# Nanobody substitutions against a RelE/ParE family toxin

An arginine stood out from a helix at the binding site of this target, a bacterial type II toxin-antitoxin system toxin of the RelE/ParE family. A neighboring helix and a short strand completed the site. All structures here were modeled, so every effect on binding should be read as a prediction rather than a measurement.

Target sequence: MYRIQLARRAERGLRRIRQGDPTSYQRIAEAIRSLARDPQPAGVVKMAMFDPPAWRLRVGQYRVVYEIHETEVVIVGVNVAPRGEVYR

Starting nanobody: QVQLQESGGGLVQAGGSLRLSCAASGSTSSVDTYGWYRQAPGKLRELVAAIADEDYTGYADSVKGRFTISRDNAKNTVYLQMNSLKAEDTAVYYCNAVGMTRYGVPSYWGQGTQVTVSS

In silico complex, binder last:
């Protein structure tokens, strides 16, 4: 089971979502907790051009961007997903 | 670290109203949002409503216009006012609290309260 860490950008993104869209905040929080058990769920996209590689997962109109390390998942950002982004 | 206790469930006729309460205790200052979820037999649990503060609320489409989430900070209590109830609203209703730390988004659940809407 991975540990979760939230980067400062992710915390700021979550705070903005909480204030404007608390139901999405709830769903995003559930998705983040699930990454501790399975960091590569169905629908995740690897962003291989990043160093280290990043992963993105869509939750409603938002995306969660994160890194997978040996013992932890680092949530790098949470924001509105760009229009036209492909998720599997 | 956060304890939640729901109350106010019961049997009500379709078209009626009911108010659920969720009393929170413990480290409640660490809670960022409260939510109400429901789960009917054989169905997945679904988010019904959430509140960050008095002005920041959200609702599932299936209950919008009929349900109102609110909170009383002096009593550490969250409410769900349910009006125009339908048979489809029959479920166990759960209160949920979610926080945010550098190390995660911890979540706490109540034990649930049954709402039954007779037609």
């Amino acid at each position: 089971m991975y540990r979760i860490q939230l980067a400062r950008r992710a915390e700021r993104g979550l705070r903005r979502i909480r204030q404007g869209d608390p139901t999405s905040y709830q769903r995003i929080a559930e998705a983040i907790r699930s990454l501790a058990r399975d960091p590569q769920p169905a629908g995740v996209v690897k962003m291989a051009m990043f160093d280290p590689p990043a992963w993105r997962l869509r939750v409603g109109q938002y995306r969660v961007v994160y890194e997978i390390h040996e013992t932890e998942v680092v949530i790098v950002g949470v924001n509105v997903a760009p229009r036209g982004e492909v998720y599997r | 670290q956060v304890q939640l206790q729901e109350s106010g469930g019961g049997l009500v006729q379709a078209g009626g109203s009911l108010r659920l309460s969720c009393a929170a205790s413990g480290s409640t200052s660490s809670v960022d949002t409260y939510g109400w979820y429901r789960q009917a037999p054989g169905k997945l649990r679904e988010l019904v409503a959430a509140i960050a503060d008095e002005d920041y609320t959200g609702y599932a489409d299936s209950v919008k216009g009929r349900f109102t989430i609110s909170r009383d900070n002096a009593k550490n209590t969250v409410y769900l006012q349910m009006n125009s109830l339908k048979a489809e609203d029959t479920a166990v209703y759960y209160c949920n609290a979610v926080g945010m730390t550098r190390y995660g988004v911890p979540s706490y659940w109540g034990q649930g309260t049954q709402v039954t809407v007779s037609s």

Numbering runs sequentially along each chain, with no antibody scheme. Initially, the binder's CDR1 lay against target R18 and Y25, CDR2 covered target R18 through T23, and CDR3 reached from the strand at target L6 to target R33. Each variant was compared with the baseline, the best design up to that point.

## D55G

D55G in CDR2 was predicted to bind better and was carried forward. Neither residue made a steady target contact, and binder V98 stopped packing on target Y25. The contacts did not explain the gain, though glycine may have eased the loop's turn.

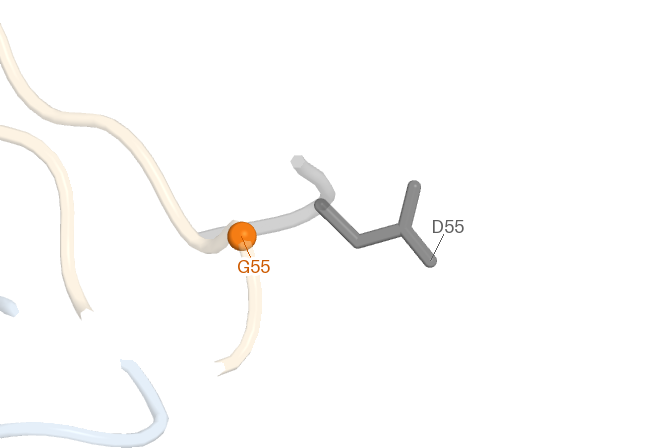
D55G, with the old binder laid onto the new pose and no target residue near enough to draw; close-ups show old side chains in gray, new ones in orange and target residues in blue. Throughout, dashed lines are the polar contacts of just the one model drawn; the text goes by what most predictions agree on, which may be fewer bonds.

## G58N

G58N in CDR2 was predicted to be severely damaging. The glycine had only grazed target P22 and T23, and the variant could not be placed reliably. There may have been no room for a side chain so near the helix.

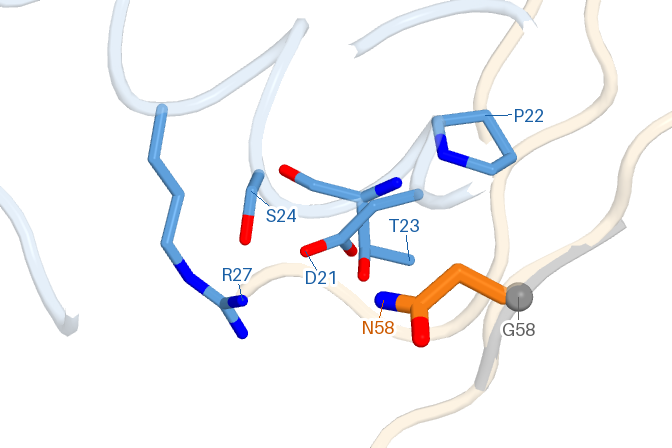
G58N laid onto the earlier pose, beside target D21, P22, T23, S24 and R27.

## Y56L

Y56L in CDR2 underperformed badly in silico. Tyrosine had packed on target Q19 and P22, whereas leucine lay against G20 and P22. Losing the Q19 contact was a plausible cost.

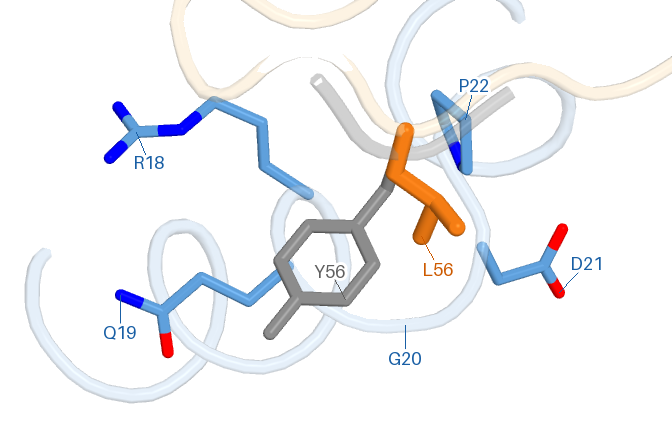
Y56L with target R18 through P22.

## V98A

V98A in CDR3 was predicted to bind far worse. Valine had lightly brushed target Y25, Q26, A29 and R33, yet alanine left no dependable pose. The branched side chain may have filled space or braced the loop.

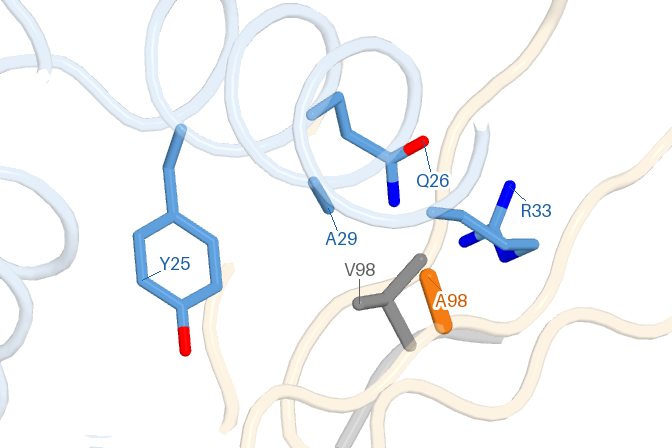
V98A with target Y25, Q26, A29 and R33.

## Y103N

For Y103N in CDR3, predicted binding was much worse. Tyrosine had skimmed target I4 and Q5 on the strand, and asparagine formed a hydrogen bond to Q5. An exposed hydrogen bond competes with water and may have been poor compensation for the ring.

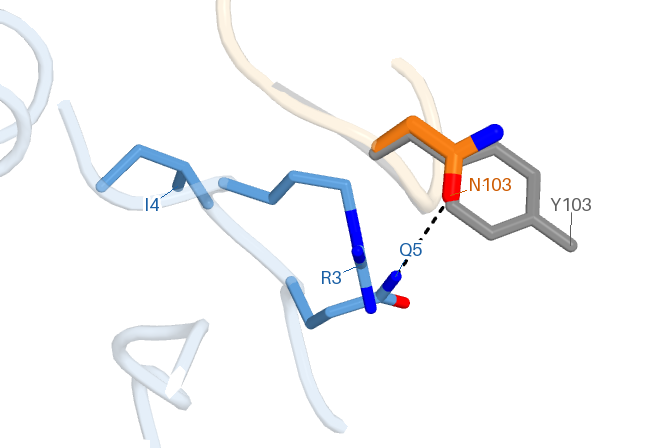
Y103N beside target R3, I4 and Q5.

## D32N

D32N in CDR1 outperformed the baseline in silico and replaced it. Aspartate had packed on target R18 and Y25, with a salt bridge to the former and a hydrogen bond to the latter. Neutral asparagine kept only the R18 packing.

Binder T33 shifted its packing from target R18 to Q26, and both T33 and binder Y37 lost hydrogen bonds to Q26. Meanwhile, binder E54 gained packing on target Q19, and binder M100 on target R15. That resettling, or the lower cost of shedding water from an uncharged group, may have outweighed the lost bonds.

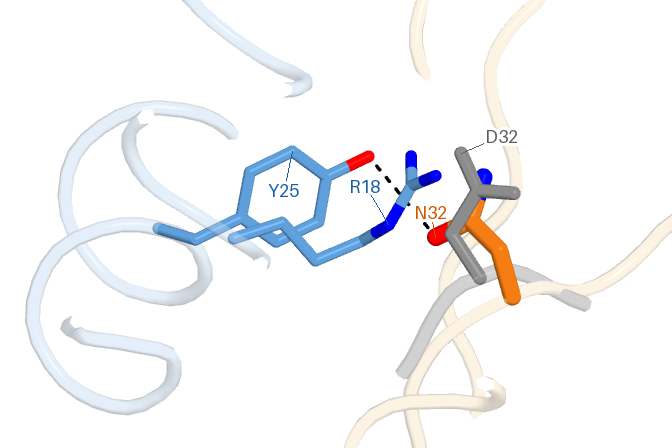
D32N with target R18 and Y25.

## G35S

G35S in CDR1 was predicted to bind worse. Glycine had scarcely met target Q26, while serine packed on it and formed a hydrogen bond. Binder Y37 and E54 also gained hydrogen bonds to target Q26 and Q19, respectively, and binder V98 packed on target Y25. These added contacts left the decline unexplained.

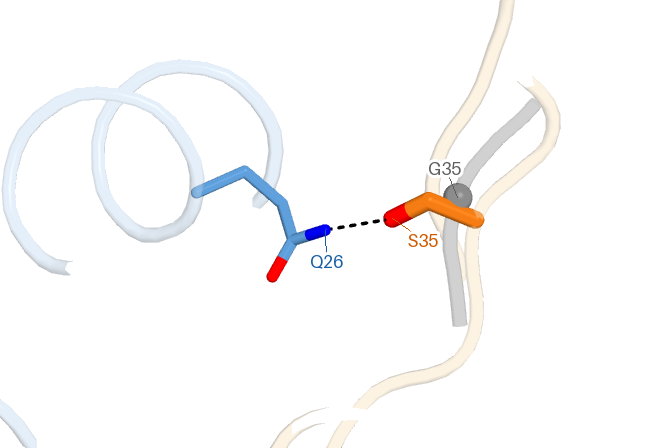
G35S beside target Q26.

## S107Q

S107Q in CDR3 fell far short of the baseline in silico. Glutamine kept serine's packing on target R33 and added a hydrogen bond. The CDR1 contacts rearranged, and binder Y56 came away from target P22. Immobilizing a long, flexible side chain may have been costly, but the contacts gave no clear cause.

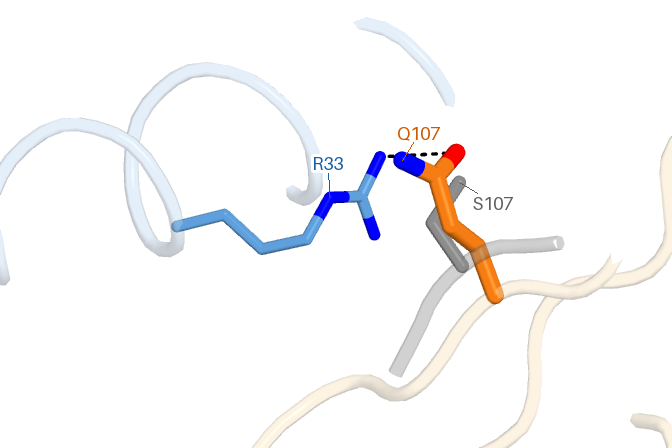
S107Q beside target R33.

## V105G

V105G in CDR3 was predicted to be highly damaging. Valine had packed on target A29 and I32, with a backbone hydrogen bond to target R33. With glycine, the pose became uncertain, probably because a hydrophobic anchor was gone and the loop was looser.

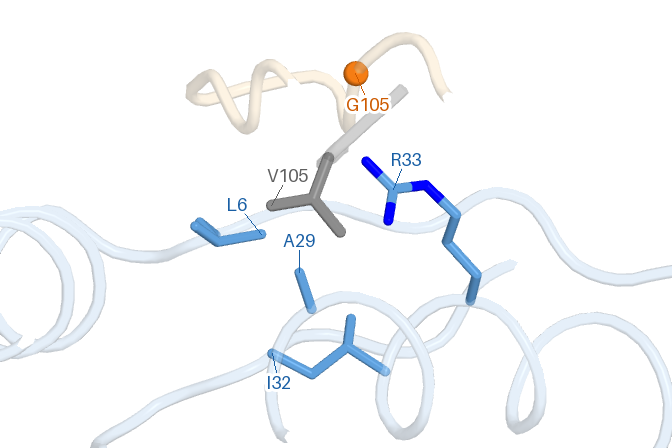
V105G with target L6, A29, I32 and R33.

## A50G + G99D

A50G + G99D was predicted to bind much worse, and no convincing complex emerged. A50 in CDR2 had packed on target P22 and T23, while G99 in CDR3 had just reached target Y25. Either the lost methyl group or the new charge could have been responsible.

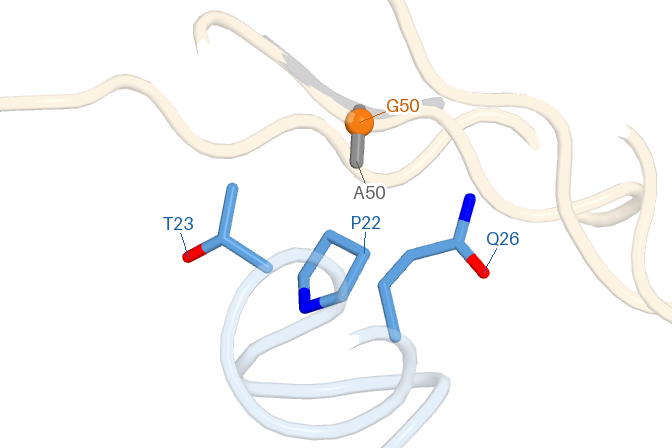
The A50G substitution with target P22, T23 and Q26.

## M100A

M100A in CDR3 strongly underperformed in silico and yielded no trustworthy pose. Methionine had packed on target L6, L14 and R15, between strand and helix. Alanine was presumably too short to fill that largely hydrophobic recess.

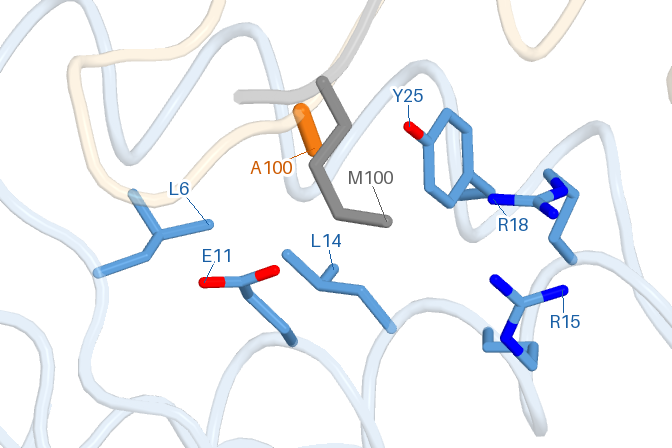
M100A among target L6, E11, L14, R15, R18 and Y25.

## T33W

T33W in CDR1 was predicted to bind far worse. Threonine had fitted against target Y25 and Q26, but the tryptophan variant had no well-defined placement. Its bulky indole probably crowded the helix.

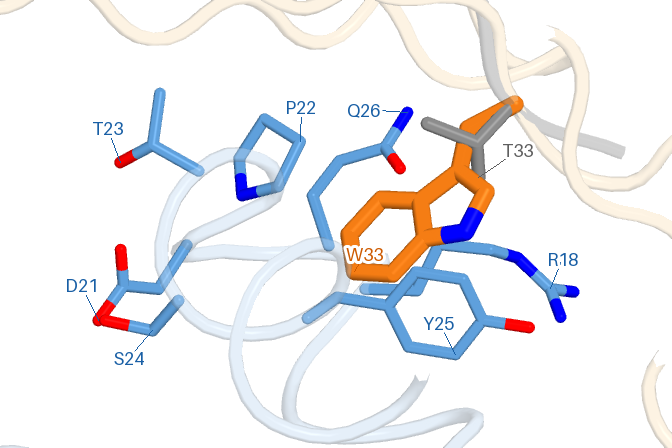
T33W laid onto the earlier pose, with target R18 and D21 through Q26.

## Y56P

Y56P in CDR2 was predicted to be advantageous and became the baseline. Proline gave up tyrosine's packing on target P22 but stayed on Q19. Binder E54 gained a hydrogen bond to target Q19, while binder T33 returned to target R18 and exchanged its Q26 packing for a hydrogen bond.

Leucine here had kept target P22 and lost Q19, so Q19 appeared to be the more useful partner. Proline may also have stiffened the turn favorably.

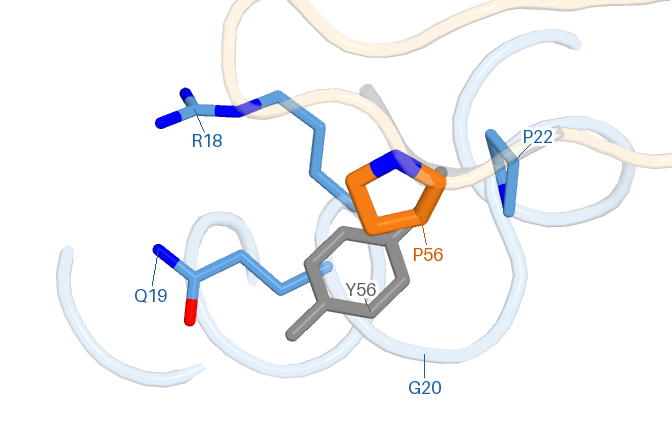
Y56P with target R18, Q19, G20 and P22.

## Y59G + G99I

Y59G + G99I outperformed the baseline in silico, and both substitutions were kept. Position 59 in CDR2 remained in marginal contact with target T23. In CDR3, I99 made no steady contact where glycine had brushed target Y25, and binder S107 stopped packing on target R33. The contacts did not account for the gain, and neither substitution was tested alone.

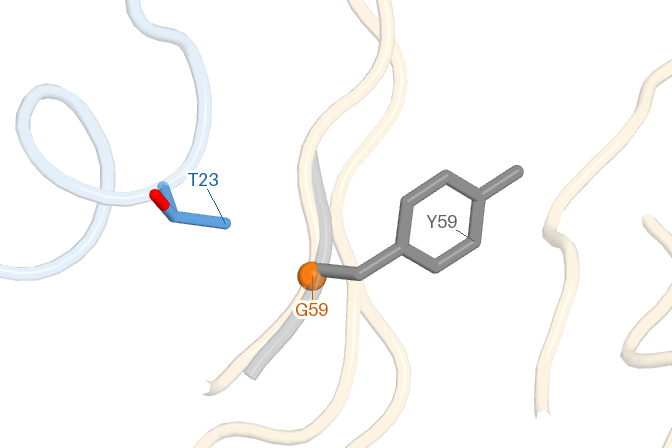
The Y59G substitution beside target T23.

## A52Y

With A52Y in CDR2, predicted binding was far worse. Alanine had packed on target R18, and tyrosine extended this to Q19. Binder N32 gained a hydrogen bond to target R18, and binder V98 and M100 packed on target Y25. However, binder E54 lost its salt bridge to target R18 and its packing on Q19, and binder T33 left R18. The ring seemed to displace neighbors better suited to that surface.

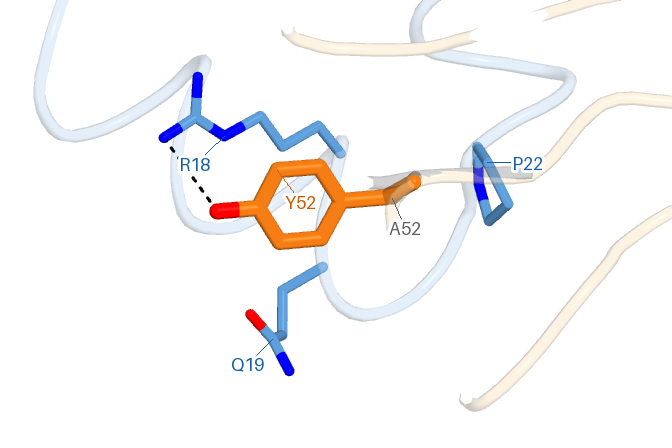
A52Y with target R18, Q19 and P22.

## A52V + V105F

A52V + V105F was predicted to be very damaging. In CDR2, V52 added target P22 to alanine's R18 contact. In CDR3, F105 kept valine's contacts and spread its packing onto target L6, L14, Y25 and R33. Binder Y37 lost a hydrogen bond to target Q26, and E54 again lost its R18 salt bridge and Q19 packing. The echo of A52Y suggested crowding at position 52, although the two effects could not be separated.

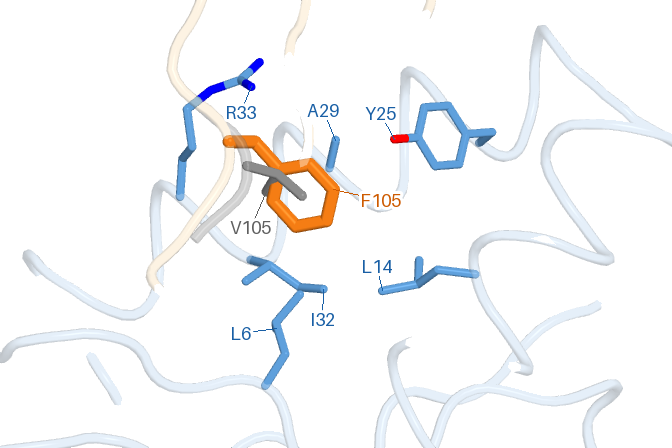
The V105F substitution among target L6, L14, Y25, A29, I32 and R33.

## D32N + D55G + Y56P + Y59G + G99I

The best design carried these substitutions together. It was predicted to bind far better than the starting nanobody, with a confidently modeled interface.

Final nanobody: QVQLQESGGGLVQAGGSLRLSCAASGSTSSVNTYGWYRQAPGKLRELVAAIADEGPTGGADSVKGRFTISRDNAKNTVYLQMNSLKAEDTAVYYCNAVIMTRYGVPSYWGQGTQVTVSS

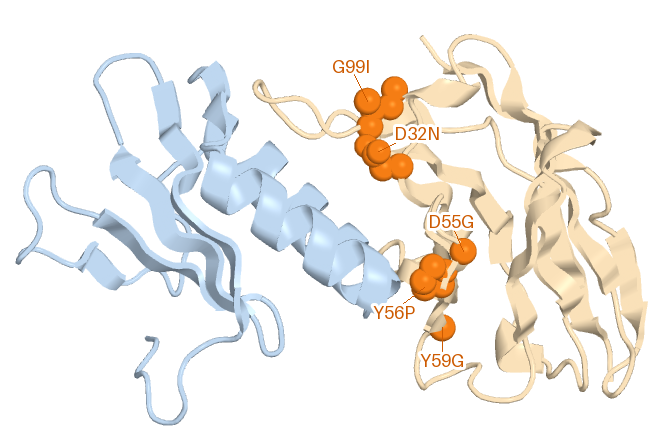
The final complex, with the target in pale blue, the binder in pale orange and the changed side chains as orange spheres.

## What the predictions favor for this target

The predictions favored hydrophobic anchors in CDR3: binder M100 against target L6, E11, L14 and R15, and binder V105 against target A29 and I32. Beside them, binder R102 paired backbone to backbone with target L6. Trimming either anchor was predicted to be damaging, as was shrinking binder V98 or Y103 despite their light contacts.

Around target R18 and Q19, the models preferred a neutral amide at binder position 32, alanine at 52, glycine at 55 and proline at 56, with binder E54 supplying the salt bridge. Target Q26 had polar partners in binder T33, Y37 and N96, while binder L47 and A50 covered the helix around target T23.

The changes to avoid, on these predictions, were added bulk at binder positions 33, 35, 52, 58 and 107, and leucine at 56. Extra hydrogen bonds or wider packing did not by themselves signal better modeled binding.